# Side-chain changes in a minibinder against an archaeal methyltransferase

The target was a SAM-dependent methyltransferase from Archaea.

Target sequence: MSGDDPTRIRSLAVTAEDLLAALEANARRDAGAVLRVTPPFSGRMRARLHLAGAEGGYDATPRPLHVAPERFLTEDAPAFPSVDETEDDLRSAPDETYTPERHRERHEQRVDAWRSAVREHVREETTVETPAGEVAVTVSLLG

Starting minibinder sequence: NFSFEEFFAGNEDIMTEEQFEMAMYFYLKAYIKFLKKQMGDSKAFKELKKEIKEEMKEYKKEILARR

Co-folded model of the target and the binder:
């Protein structure tokens, strides 16, 4: 029983900072951001922000796990705010006049609200895919 | 025989996050020494060491950031 067996994992902890950064990078830039779990594997692990890029050829086993940030969210978690939806809402409001400046301000407010709301939509448990099969884990949000 | 369970003696679940981060830093440092003994200076060892050292750097940053 060595650190090369990802089915040993019982819990994953992720910081709110890392989770939000991954979700935002993917929503804004399609960045391929994931939460990375680095061996040796054990019952209590950290998942850390990992941006797609300069990882060289890696032949050693065990390989790190890459978990999509959405795996940590409940199904009813809010999506990243749509710029177009913000415009539509402003134009439909009877007591507001649309301006580009109000559009930008309202969108920033929605993004800030989204950041707070995501924290309330983190799963208590999830499954992650590994080369050795699916693993059910508990989730802890830090920070 | 080197294992997470022996190193943590079953205490990992009751540790605070700061205690766990500190313990993990030293566990990983010891794990690198164990791997070198088992694998020598092989290519596989060097790749694992690199990954483990990056993880140790992240734990160290978190430990320092708590202050």

All structures and outcomes here are computed predictions, and none was tested by experiment.

1. The change E51->D, in the binder's third helix, came out ahead of the starting design in the prediction. Glutamate had formed a salt bridge with target R36 and rested against target Y58. Aspartate kept these contacts and added a hydrogen bond to Y58, although binder E55 lost touch with target T38. Being a methylene shorter, it probably placed the same charge more suitably between the arginine and the tyrosine. This variant became the incumbent.

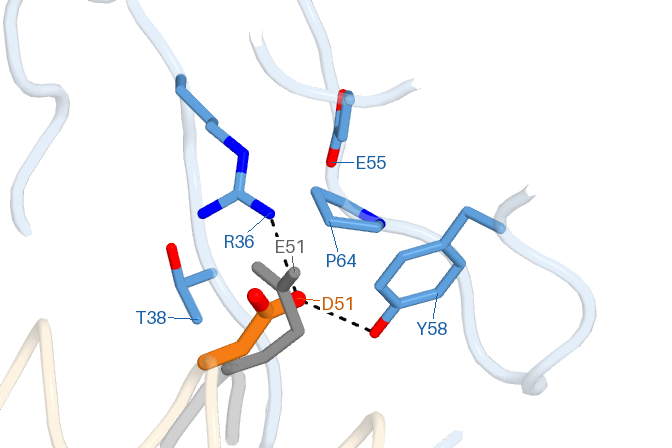
Binder E51->D, with the old side chain in gray, the new one in orange and target residues including R36, T38 and Y58 in blue. In every panel, a dashed line is a polar contact in that particular model; a bond that most other predictions lack is treated as absent in the text.

2. Y31->K, in the second helix, was strongly disfavored by the calculation. The tyrosine had lain against target P40, and with lysine the binder could not be placed reliably on the target. Aromatic rings pack well on proline, so a flexible, charged chain was probably a poor replacement for that flat surface. Y31 stayed.

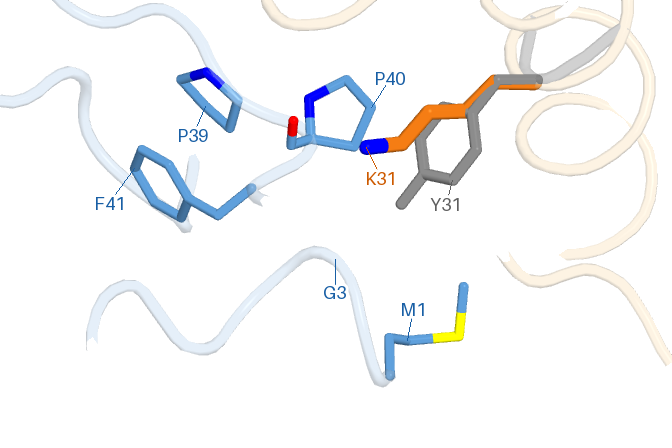
Y31->K, laid onto the incumbent's pose, near target P39, P40 and F41.

3. With Y59->V, in the third helix, the design fell far behind the incumbent. Tyrosine had packed against target R46, whereas valine only grazed target R48. Binder E17 also lost its salt bridge to R46, and binder M15 its backbone hydrogen bond to target R44. New contacts at target P40 and R36 did not compensate. The large ring may have helped seat the binder across the arginines, and it was retained.

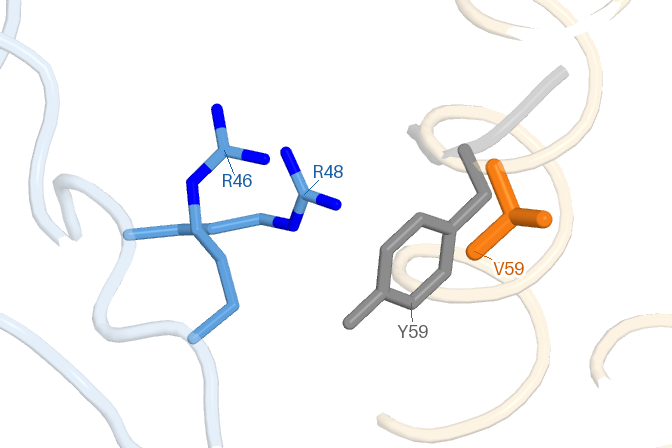
Y59->V beside target R46 and R48.

4. The calculation favored E55->D, also in the third helix. Glutamate had made a salt bridge with target R48. Aspartate still touched R48, but paired with target R36 and hydrogen-bonded to target T38. Binder Y27 gained packing against target P40, as did binder Y31 and L48 against target P39, while contacts with target D59 were lost. The shorter acid may have let the helices settle closer to the proline loop. D55 joined D51 in the incumbent.

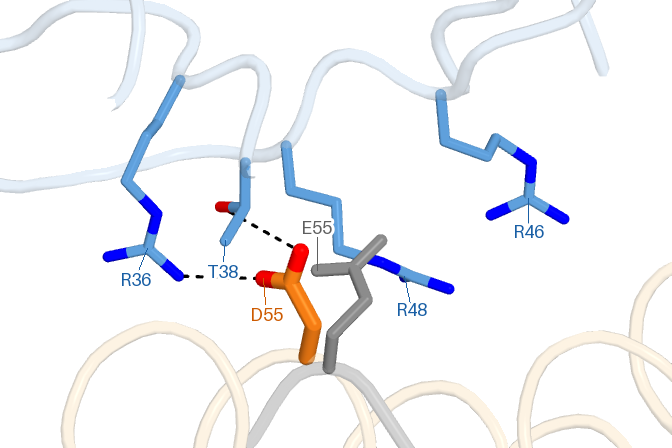
E55->D among target R36, T38, R46 and R48.

5. F20->I, in the second helix, came out far behind in the prediction and was dropped. Phenylalanine had rested on target R44, which isoleucine scarcely reached. The backbone hydrogen bonds from binder E12 and M15 to R44 disappeared, along with the salt bridge from binder E17 to target R46. Hydrophobicity alone seemed insufficient: the ring probably held R44 where its polar partners could meet it.

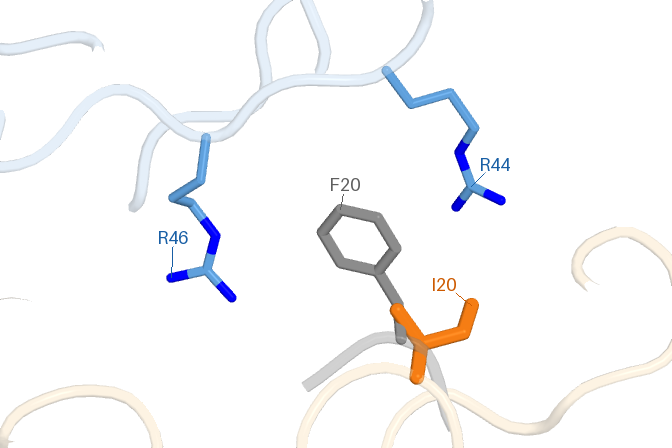
F20->I next to target R44 and R46.

6. The calculation heavily disfavored E17->A, in the second helix. The glutamate had bridged target R44 and R46 while touching target L142, and the alanine variant had no dependable bound arrangement. A methyl group offers neither the charge nor the reach to engage those arginines, which plausibly explained the loss. The incumbent was unchanged.

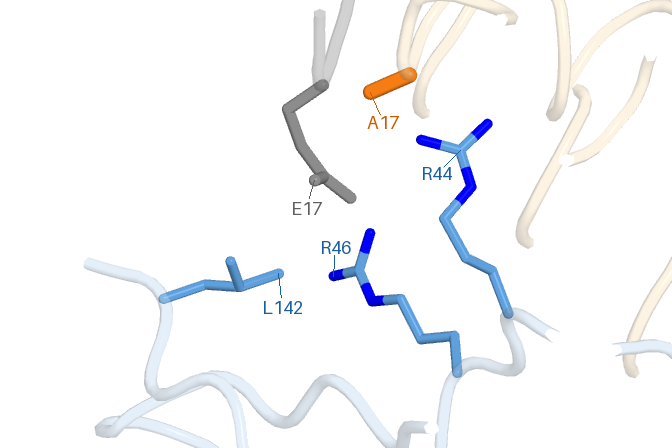
E17->A with target R44, R46 and L142.

7. E58->D, in the third helix, put the design far behind and was not kept. Glutamate had packed against target R48, and with aspartate the binder's placement became uncertain. Lost reach was a possible cause, though that modest contact did not explain so large an effect. The same shortening that had helped at binder positions 51 and 55 was thus no general rule.

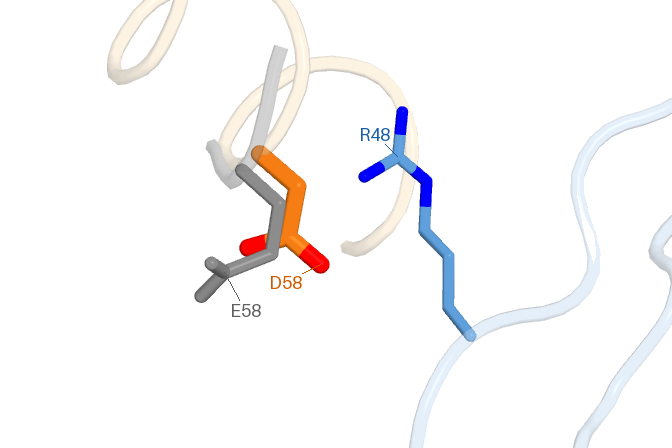
E58->D alongside target R48.

8. E17->W, in the second helix, was disfavored by a wide margin. The incumbent's glutamate had paired with target R44 and R46, but the variant gave no trustworthy complex to inspect. Tryptophan can in principle stack on arginine or cover a leucine such as target L142. Since small and large uncharged residues had now fared alike, the negative charge seemed the likelier requirement, and E17 remained.

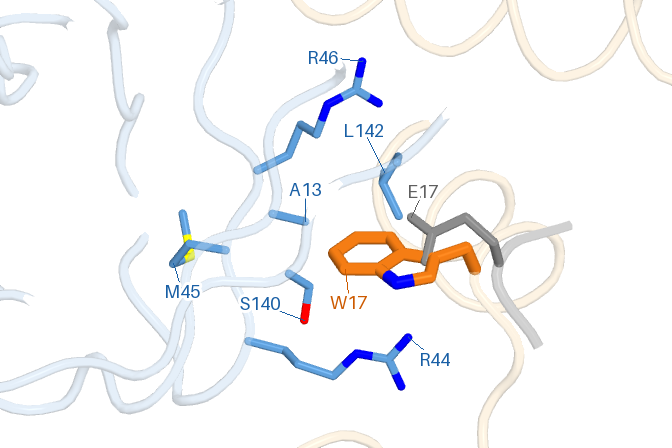
E17->W amid target R44, M45, R46, S140 and L142.

9. A9->G + M22->F + L48->R came out ahead in the prediction. Binder positions 9, in a loop, and 22, in the second helix, had no lasting target contact before or after. In the third helix, leucine had touched target P39, P62 and P64, whereas arginine lay against target P39 and A60 and hydrogen-bonded to the backbone of target T61. Binder E5 gained a hydrogen bond to the backbone of target G43, and binder K43 a salt bridge to target D59, while binder Y31 and D51 shed some contacts. Arginine's aliphatic stem and polar tip may have suited this target loop, but no variant isolated its contribution. All three changes were carried forward.

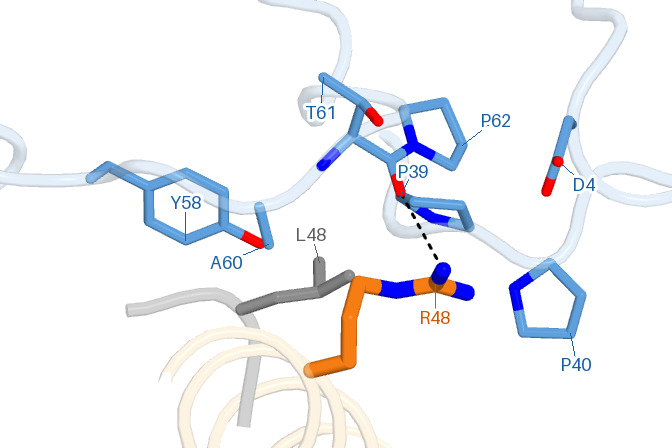
L48->R near target P39, A60, T61 and P62.

10. The prediction placed E62->Y, in the third helix, far behind the new incumbent. Glutamate had formed salt bridges with target R46 and R48, while tyrosine merely leaned on R46. Contacts elsewhere shifted in both directions, with binder F4 reaching target S42 and binder Y27 leaving target P40. Ring packing apparently could not replace charge pairing at this position, so E62 was kept.

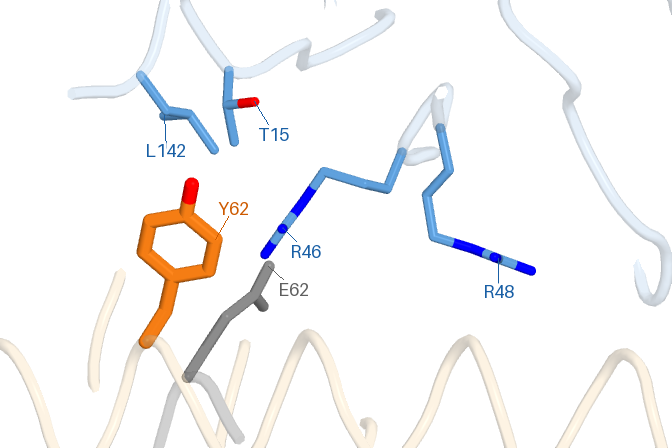
E62->Y with target T15, R46, R48 and L142.

11. N1->V + E17->Q + Y59->K was strongly disfavored and set aside. The binder's first residue gave up only a faint contact with target S2. Glutamine at 17 still touched target L142 and hydrogen-bonded to target R44, but the salt bridges to R44 and R46 were gone. Lysine at 59 replaced packing against target R46 and R48 with a positive charge close to R48. Poorer charge matching was a likely cause, though the effect could not be divided among the changes.

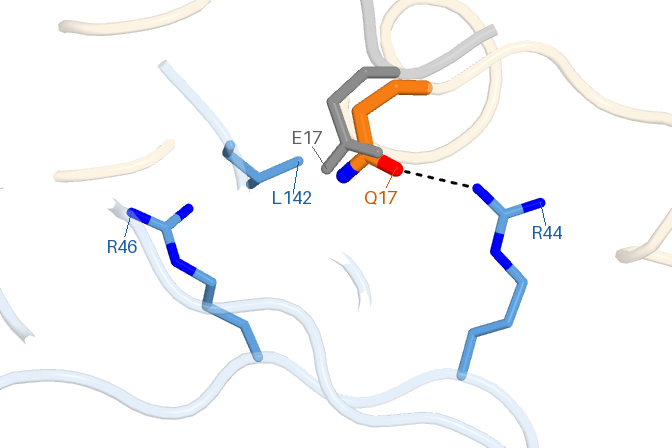
E17->Q beside target R44, R46 and L142.

12. With E17->K + F20->L + E21->R, all in the second helix, the design came out far behind. In the incumbent, E17 had paired with target R44 and R46, F20 had covered R44, and E21 had paired with R46. No reliable binding geometry emerged for the variant. Pointing positive side chains at arginines probably caused repulsion, and losing the ring may have added to the cost. None of these changes was adopted.

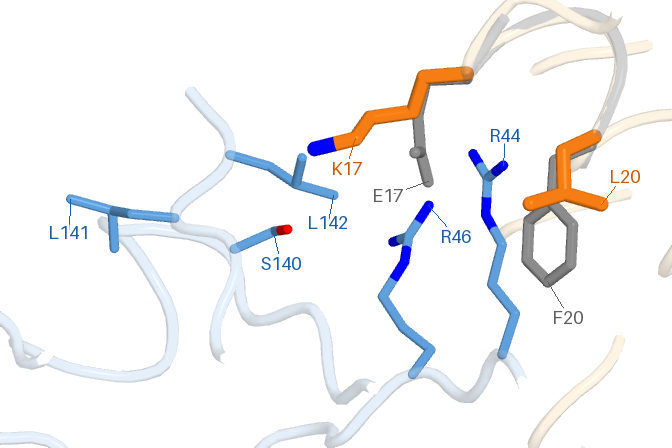
E17->K and F20->L, laid onto the incumbent's pose, near target R44, R46 and L142.

13. The calculation sharply disfavored F20->D + Y31->K + K43->H, spanning the second and third helices. The old residues had contacted target R44, P40 and D59, respectively, and the variant could not be positioned with confidence. Y31->K alone had produced a similar result in step 2, so this step said little about aspartate at 20 or histidine at 43, except that together they did not rescue it. The incumbent stood.

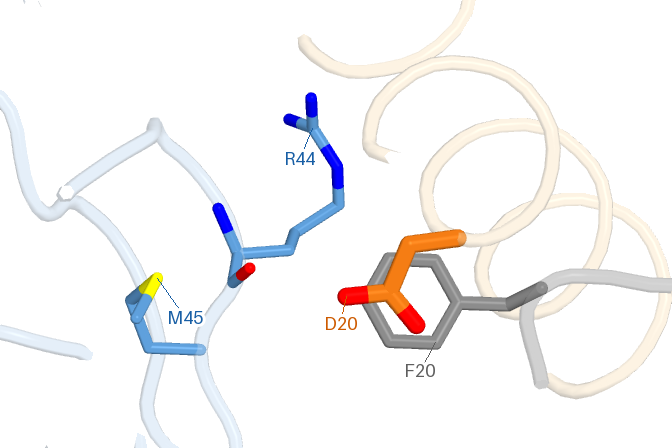
F20->D next to target R44 and M45.

14. E47->V, in the third helix, came out about level with the incumbent. Glutamate had packed against target Y58 and D59 and hydrogen-bonded to the backbone of target D59 and A60, but its charge sat near that of D59. Valine simply touched A60, and binder R48 gained contact with target P62. Relief from repulsion may have offset the lost hydrogen bonds. With no clear advantage to valine, E47 stayed.

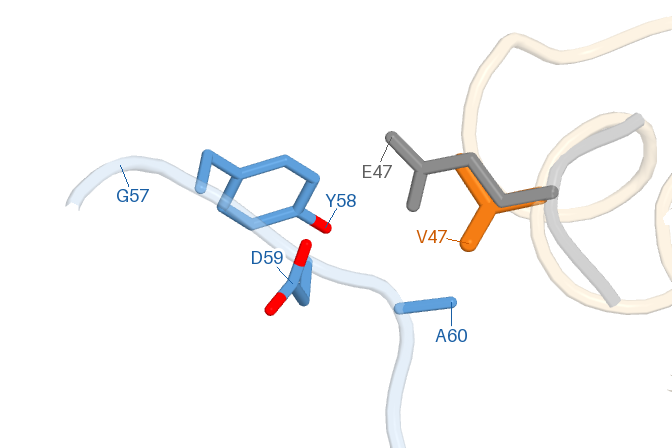
E47->V along target G57, Y58, D59 and A60.

15. R48->L + D55->E + E62->R, all in the binder's third helix, trailed far behind in the prediction. Binder R48 had met the target at P39, A60 and T61, binder D55 had by now paired with the target's own R48, and binder E62 had bridged target R46 and R48. The variant's placement was too uncertain to assign contacts. Leucine 48 and glutamate 55 had been compatible with earlier modelled complexes, making the charge reversal at 62 the main suspect, although it was not tested alone. The set was discarded.

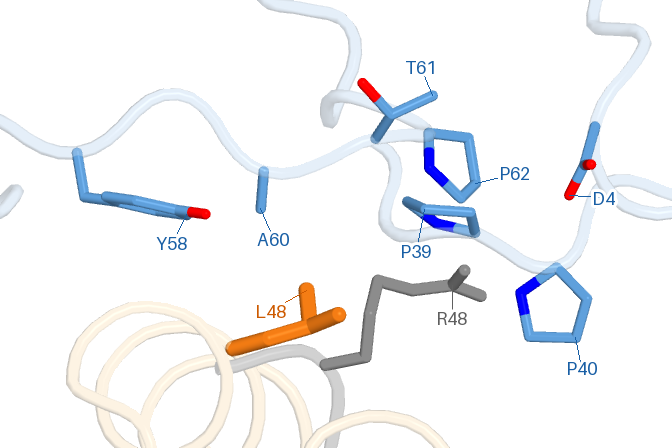
Binder R48->L near target P39, A60, T61 and P62.

16. Y59->Q, in the third helix, was disfavored by the calculation. Tyrosine had lain across target R46 and R48, while glutamine hardly brushed R48. Binder E17 and E21 lost their salt bridges to R46, and E17 also left target L142, although binder D55 gained a hydrogen bond to target T38. As with valine, removing the ring seemed to unsettle the pairing around R46. The incumbent kept Y59.

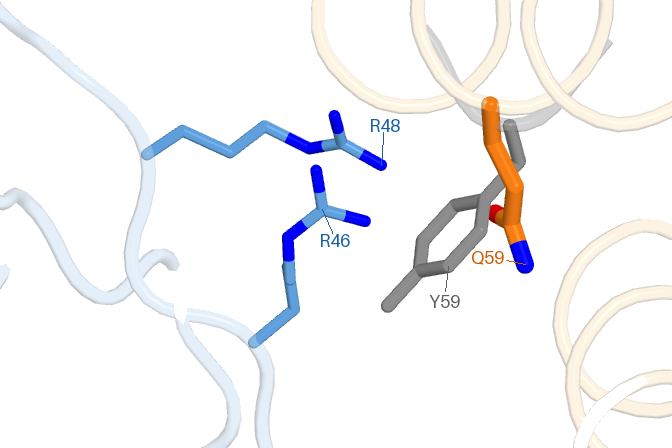
Y59->Q with target R46 and R48.

The best design overall was the incumbent from step 9, carrying A9->G + M22->F + L48->R + E51->D + E55->D. It came out far ahead of the start, and its interface was predicted with confidence.

Final sequence: NFSFEEFFGGNEDIMTEEQFEFAMYFYLKAYIKFLKKQMGDSKAFKERKKDIKEDMKEYKKEILARR

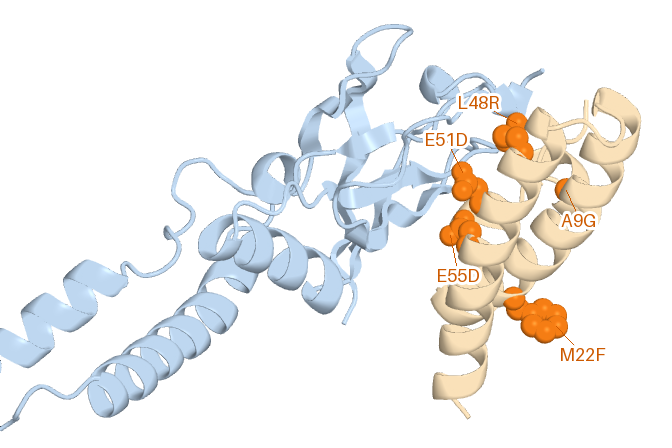
The final complex, with the target in pale blue, the binder in pale orange and the side chains that differ from the start as orange spheres.

Against this target, the predictions favored a mixture of acids and aromatic rings facing its arginines R36, R44, R46 and R48. Binder E17 and E62 supplied salt bridges, and every variant replacing either fell far behind. Binder E21 also paired with target R46 but was never changed alone. The preferred length of the acid depended on position: aspartate at binder 51 and 55, glutamate at 58.

The favored rings were binder F20 on target R44, Y59 on target R46 and R48, and Y31 on target P40, where binder Y27, L28 and I52 completed the packing. Near target residues 58 to 61 there appeared to be more freedom. Binder position 47 accepted glutamate or valine, and arginine at 48 was favored as part of a combination.

The predictions argued against neutralizing the acids at binder 17 and 62, bringing positive charge toward the target's arginines, or exchanging the rings at 20, 31 and 59 for nonaromatic side chains.